The target is a SPOR domain-containing protein from Rhodobacterales.

Target sequence: MQDVDPDTIPAGTRLVQLGAYDSPDVAKQEWDRLAARFGDYLAGKSRVIQLAESGGRNFYRLRAMGFADINDSRRFCSALVAERAECIPVSAK

Starting nanobody, numbered sequentially: QVKLEESGGGSVQAGGSLRLSCAASGHISTFKAMGWFRQVPGKEREGVARIRTSDGDTWYADSVRDRFTISQDNAKNTVYLQMNSLKLEDTAIYYCTLRFSPLDFDPEFVAVWGQGTQVTVSS

This is the structural model for those sequences.
């Protein structure tokens, strides 16, 4: 598993958002739980933890990188959502 | 699968009140927040109010603070938006939303959008 700095990701890169958390440590813990549960899907994906601000508060987005196109990211999220896990396809800005 | 049914919109004079309702149906256990966005035509959708369903913690946009109140009835999977002291600038389409996270208010991270209900405030 490789961490990717969100500042290095080209605009338009297809990602998925797996959740939002109060700290990077919680985001890392959730990644580990998802990897244990969905290992085949997360194998070969890079972990992206992105600081964000919304509603006057800072938080951390947990994202995955490594999708060839929007159809690839949509298939990934469809699989996770079918198992009641959070997943939304997004694009890097 | 998951549906949001909004009601309670309509026309009202400035200074008046309206109450919006939104009932969620289907399997909603993965969503941790319900709330409302609004959109004035030609403008971006903006967050109005959010409630964290586990404990009832609320958030409000500054423009509606102290005038709007969000509440929930968890037995019915329903949220309410009480809108008091309505102003002309509150005229918009109001969208009920379901979100996986109570933290990320970005419209892109809204998981389910309602169809929208029009609120029109006149002088």
């Amino acid at each position: 598993m490789q961490d990717v700095d969100p500042d290095t990701i080209p605009a338009g890169t297809r990602l998925v958002q797996l959740g939002a958390y109060d700290s990077p440590d919680v985001a890392k813990q959730e990644w580990d739980r998802l990897a244990a549960r969905f290992g085949d899907y997360l194998a070969g994906k890079s972990r992206v933890i992105q600081l964000a601000e919304s509603g006057g508060r800072n938080f951390y987005r947990l994202r995955a990188m490594g999708f060839a196109d929007i159809n690839d990211s949509r298939r990934f999220c469809s699989a996770l959502v079918a198992e009641r896990a959070e997943c939304i396809p997004v694009s890097a800005k | 699968q998951v549906k949001l049914e909004e009601s309670g919109g309509g026309s009202v004079q400035a200074g008046g009140s309206l109450r919006l309702s939104c009932a969620a149906s289907g399997h909603i256990s993965t969503f941790k927040a319900m709330g409302w966005f609004r959109q004035v035509p030609g403008k971006e959708r903006e967050g109005v109010a959010r409630i964290r369903t586990s404990d009832g913690d609320t958030w409000y946009a500054d423009s509606v603070r102290d005038r709007f109140t969000i509440s929930q009835d968890n037995a019915k999977n329903t949220v309410y938006l009480q809108m008091n002291s309505l102003k002309l600038e509150d005229t918009a389409i109001y969208y009920c939303t379901l979100r996986f996270s109570p933290l990320d208010f970005d419209p892109e991270f809204v998981a389910v959008w309602g169809q929208g209900t029009q609120v029109t405030v006149s002088s």

All structures and binding changes here are predicted by a computational model, not measured.

## Trial 1

Does Phe100 to Tyr give the target a stronger partner than the starting nanobody?

Prediction: Yes, a stronger partner. Both rings rest against target Glu86 and Ile88, so the contacts do not explain the added hydroxyl's benefit. This variant becomes the template, the best design so far, on which further mutations are made.

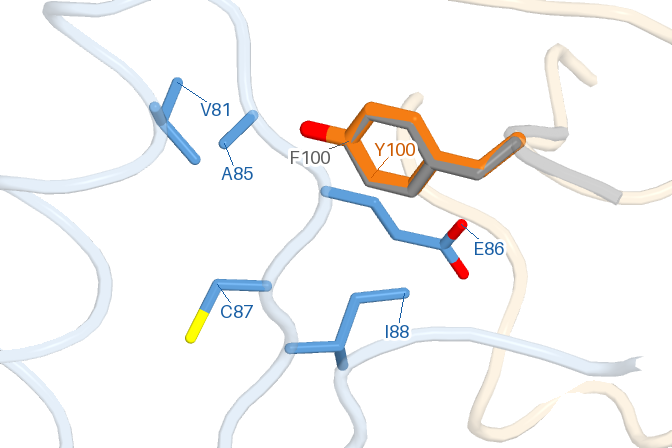
Phe100 to Tyr near target Glu86 and Ile88, with the old side chain gray, the new one orange and target residues blue. The close-ups each come from a single predicted structure, whose polar contacts are dashed; a bond that most other predictions lack is treated as absent in the text.

## Trial 2

In the model, does Thr30 to Ile tighten or loosen the complex?

Prediction: Neither; it is about unchanged. In CDR1, threonine touches target Arg84. The more hydrophobic isoleucine also reaches Ala85, to no evident benefit. The template stays.

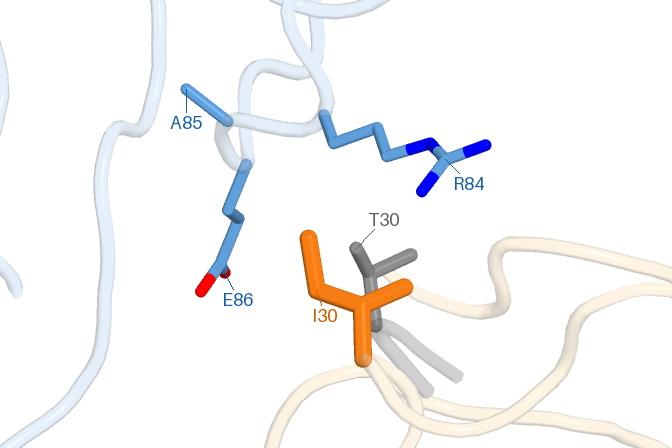
Thr30 to Ile near target Arg84 and Ala85.

## Trial 3

What is the call on Glu108 to Phe with Phe109 to Asp: keep, cut or indifferent?

Prediction: Cut; binding worsens. In CDR3, Glu108 touches target Val90 and forms a salt bridge with Lys93, whereas phenylalanine only leans on Lys93. Asp109 gains a salt bridge to target Arg61 but gives up the ring's packing against Gln17, Arg61, Ile88 and Val90. Either loss could be responsible.

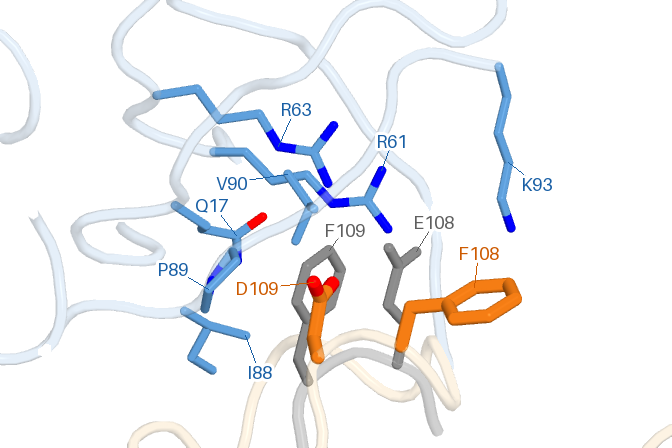
Glu108 to Phe and Phe109 to Asp near target Arg61, Ile88, Val90 and Lys93.

## Trial 4

Would His27 to Glu with Thr30 to Ile be a step backward?

Prediction: No, more like standing still. Glu27 keeps histidine's contact with target Arg84 but loses its hydrogen bond, forming no salt bridge despite the opposite charges. Ile30 again adds target Ala85. Neither mutation is kept.

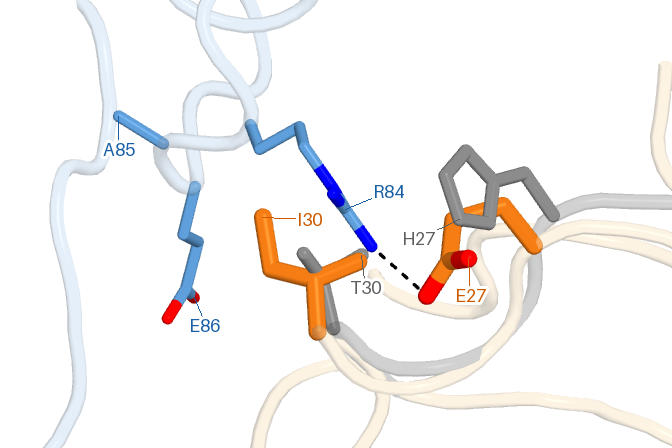
His27 to Glu and Thr30 to Ile near target Arg84 and Ala85.

## Trial 5

Do Ala33 to Ile and Phe109 to Leu leave the predicted affinity intact?

Prediction: Affinity actually increases, and both enter the template. Neither residue at 33 steadily touches the target. Leu109 retains target Gln17, Ile88 and Val90 while releasing Arg61.

Elsewhere, binder Leu103 reaches target Arg57, and binder Glu108 hydrogen-bonds to the target's Ser91 backbone. Binder Arg52 is no longer close to the like-charged target Arg57, while binder Trp59 leaves target Gly55. The interface may be settling more favorably, but neither mutation can take sole credit.

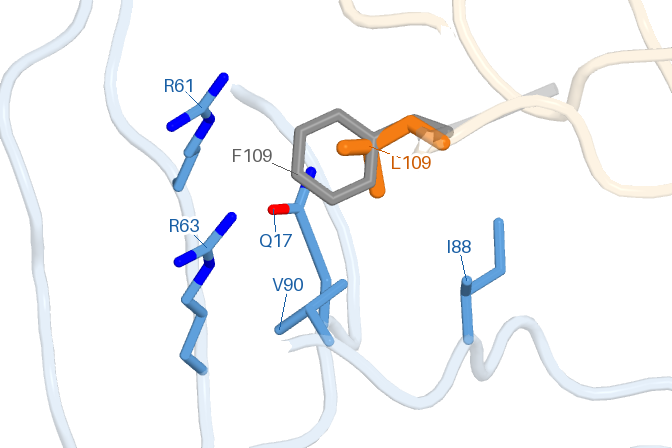
Phe109 to Leu near target Gln17, Arg61, Ile88 and Val90.

## Trial 6

Does Glu108 to Ser make the nanobody a weaker binder in the model?

Prediction: Yes, much weaker, so the template stays. Glutamate lies against target Val90 and hydrogen-bonds to the Ser91 backbone, while serine only grazes Ile88 and Val90. The position probably needs glutamate's reach and its carboxylate.

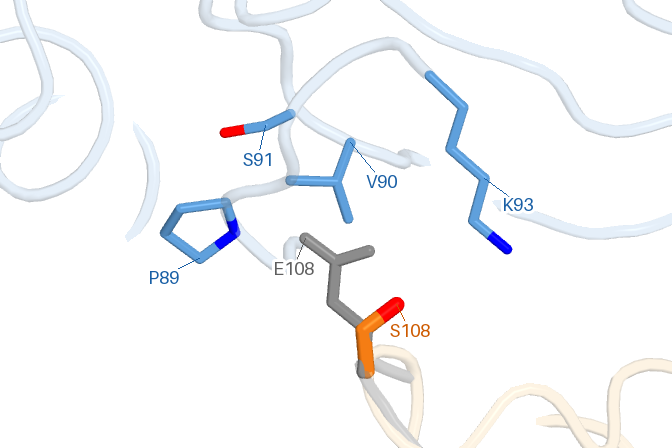
Glu108 to Ser near target Val90, Ser91 and Lys93.

## Trial 7

Does His27 to Glu with Glu108 to Val give the target a stronger partner than the template?

Prediction: No, a far weaker one, and both are dropped. The model cannot place this variant reliably, so its contacts are unknown. Valine cannot supply Glu108's side-chain hydrogen bond to target Ser91. That is the likelier problem, since replacing His27 at target Arg84 was tolerated in trial 4.

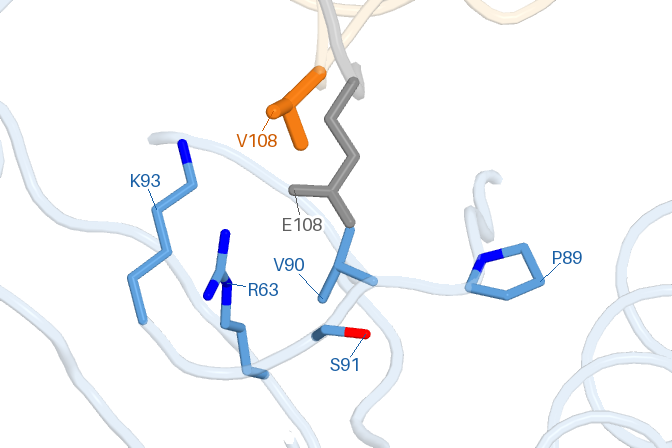
Glu108 to Val, overlaid on the template's pose, near target Val90, Ser91 and Lys93.

## Trial 8

In the model, do Tyr100 to Val and Asp106 to Tyr tighten or loosen the complex?

Prediction: They loosen it greatly and are discarded. No dependable binding arrangement emerges. The pair removes both the ring against target Glu86 and Ile88 and the charge that pairs with target Arg61 and Lys93. Their effects cannot be separated here.

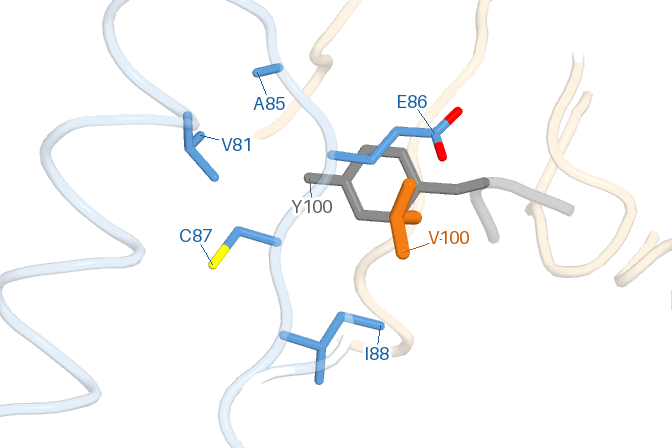
Tyr100 to Val near target Val81, Glu86 and Ile88.

## Trial 9

Keep, cut or indifferent on His27 to Glu with Asp57 to Arg?

Prediction: Keep; binding improves, and both join the template. This time Glu27 replaces histidine's hydrogen bond with a salt bridge to target Arg84, while still lying against it. Binder position 57, in CDR2, makes no steady contact before or after, and binder Phe105 loses touch with target Gly55. The salt bridge plausibly helps, though Glu27 is not tested alone.

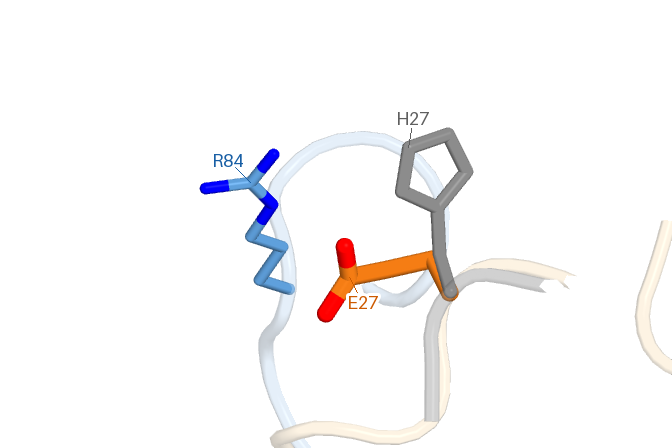
His27 to Glu beside target Arg84.

## Trial 10

Would Glu27 to Asp with Leu109 to Ile set the binder back?

Prediction: Yes, binding worsens sharply, and the template stands. The shorter Asp27 keeps the salt bridge to target Arg84 but no longer nestles against it. Ile109 touches target Gln17 and Ile88 as leucine does. Lost length or altered branching may matter, though these modest contact changes hardly explain so large a drop.

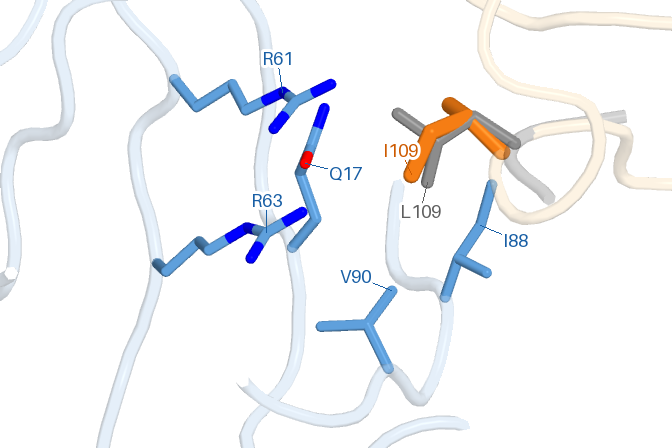
Leu109 to Ile near target Gln17, Ile88 and Val90.

## Trial 11

Is the predicted affinity intact after Leu103 to Trp and Asp104 to Tyr?

Prediction: No, it drops steeply, and neither is kept. In the template, Leu103 sits against target Ala20, Tyr21 and Phe59. Asp104 touches Phe59, hydrogen-bonds to Gln17 and forms a salt bridge with Arg61. The variant's placement is uncertain, but two bulky rings may crowd this patch, and the charge pair is necessarily lost.

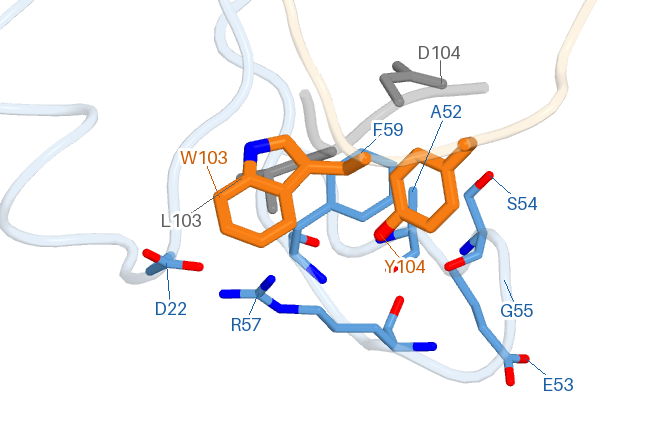
Leu103 to Trp and Asp104 to Tyr, overlaid on the template's pose, near target Asp22, Arg57 and Phe59.

## Trial 12

Do Leu103 to Ile and Ala111 to Ile weaken the binder in the model?

Prediction: Yes, severely, so the template stays. Ile103 keeps leucine's partners, target Ala20, Tyr21 and Phe59. Ile111 presses on target Ile88, which alanine only brushes, while binder Glu27 loses its packing against target Arg84. The new shapes may shift the fit, but the contacts offer no clear cause.

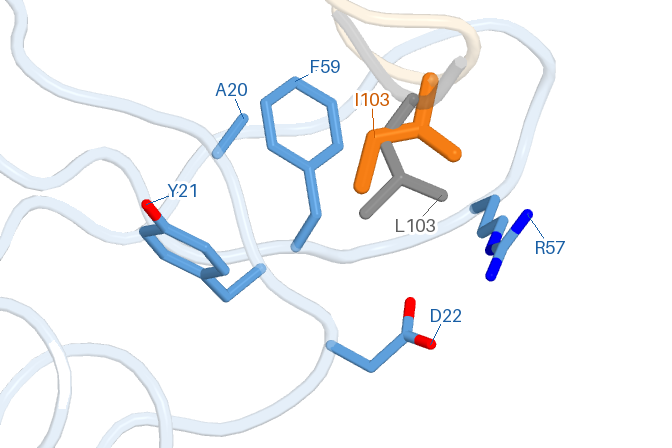
Leu103 to Ile near target Ala20, Tyr21 and Phe59.

## Trial 13

On the current template, does Thr30 to Ile give the target a stronger partner?

Prediction: No, a roughly equivalent one, and it is not kept. Isoleucine trades threonine's contact with target Arg84 for one with Ala85, apparently an even exchange.

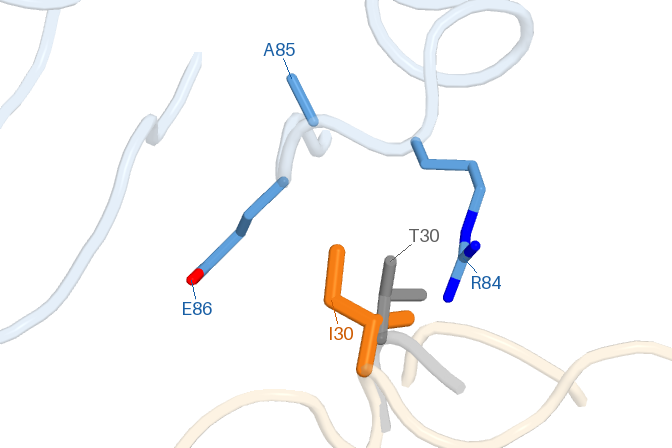
Thr30 to Ile near target Arg84 and Ala85.

## Trial 14

Does Asp106 to Gln tighten or loosen the modelled complex?

Prediction: It loosens the complex greatly and is discarded. Aspartate forms salt bridges with target Arg61 and Lys93, and with neutral glutamine the model finds no trustworthy placement. Polarity alone seems insufficient. A need for negative charge here also fits the tyrosine in trial 8.

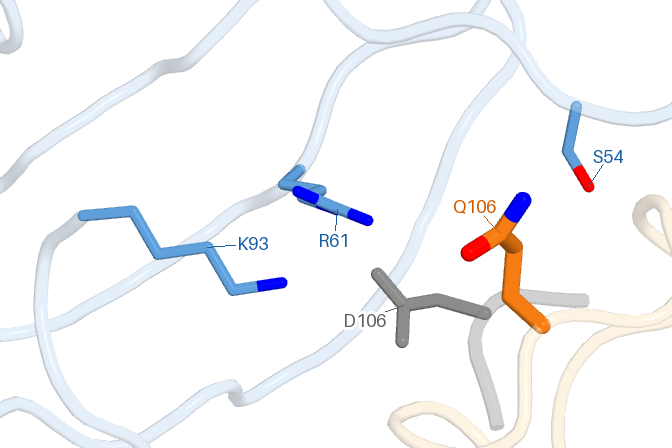
Asp106 to Gln, overlaid on the template's pose, near target Ser54, Arg61 and Lys93.

## Trial 15

What is the call on Tyr100 to Phe with Leu109 to Asn: keep, cut or indifferent?

Prediction: Cut; binding worsens. Phe100 still touches target Glu86 and Ile88 but undoes the favorable mutation of trial 1. Asn109 exchanges leucine's packing against target Gln17 and Ile88 for a hydrogen bond to Gln17. Along with trial 3, this suggests that 109 suits a hydrophobic residue, although both trials change a second position.

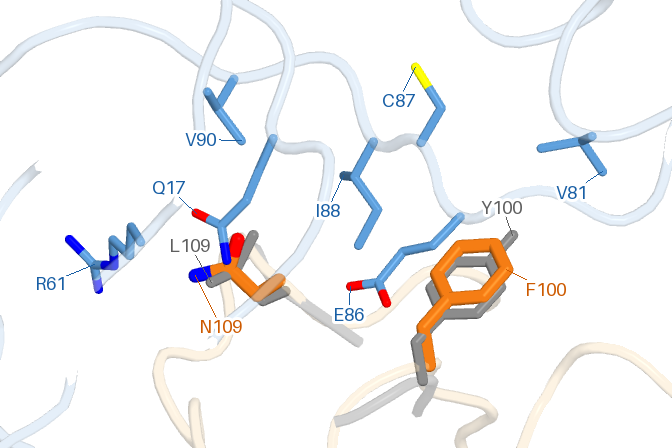
Tyr100 to Phe and Leu109 to Asn near target Gln17, Glu86 and Ile88.

## Trial 16

Would Thr30 to Ile with Pro102 to Asp be a step backward?

Prediction: No, a step forward, and both are kept. Ile30 holds threonine's contact with target Arg84 and adds Ala85. Position 102, in CDR3, has no steady target contact either way. Since Ile30 alone makes little difference on this template, Asp102 probably contributes, by itself or with Ile30. It might alter loop shape or charge, but the contacts do not show how.

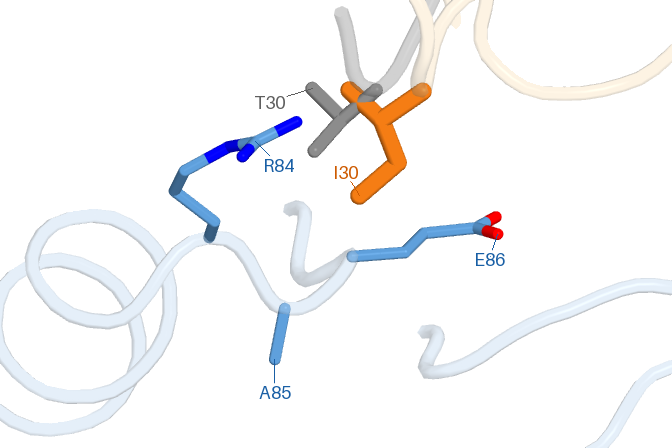
Thr30 to Ile near target Arg84, Ala85 and Glu86.

## The design and its target

The best design comes from trial 16: QVKLEESGGGSVQAGGSLRLSCAASGEISIFKIMGWFRQVPGKEREGVARIRTSDGRTWYADSVRDRFTISQDNAKNTVYLQMNSLKLEDTAIYYCTLRYSDLDFDPELVAVWGQGTQVTVSS

It carries Glu27, Ile30, Ile33, Arg57, Tyr100, Asp102 and Leu109. It is predicted to bind far better than the starting nanobody, with a confidently modelled interface.

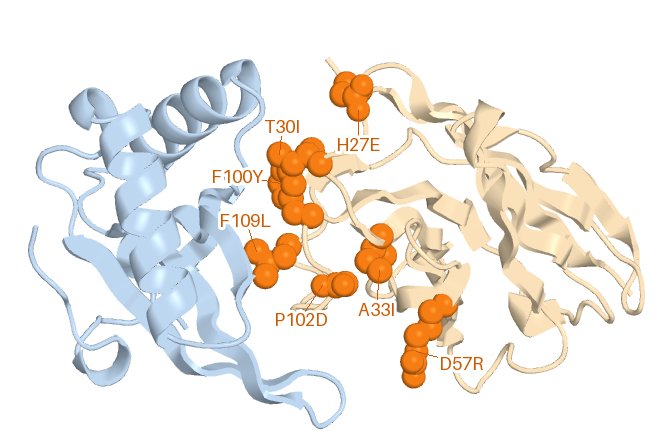
The final complex, with the target pale blue, the binder pale orange and side chains that differ from the start as orange spheres.

The predictions favor a binder that meets the target's basic residues with acidic ones. In CDR3, Asp104 pairs with target Arg61, Asp106 with Arg61 and Lys93, and Glu108 with Lys93 while also reaching the Ser91 backbone. The evidence is clearest at 106 and 108, where single neutral replacements are very costly. In CDR1, Glu27 pairs with target Arg84, which binder Ser29 and Ile30 also contact.

Around these charges, the model favors tyrosine at 100 against target Glu86 and Ile88, leucine at 103 against Ala20, Tyr21 and Phe59, and leucine at 109 against Gln17 and Ile88. Binder Phe105 adds a backbone hydrogen bond to target Ser54.

The predictions argue against neutralizing the CDR3 acids that contact the target. Less certainly, because the mutations come in pairs, they also disfavor bulky rings at 103 and 104, polar residues at 109, a shorter acid at 27, and isoleucine in place of either leucine.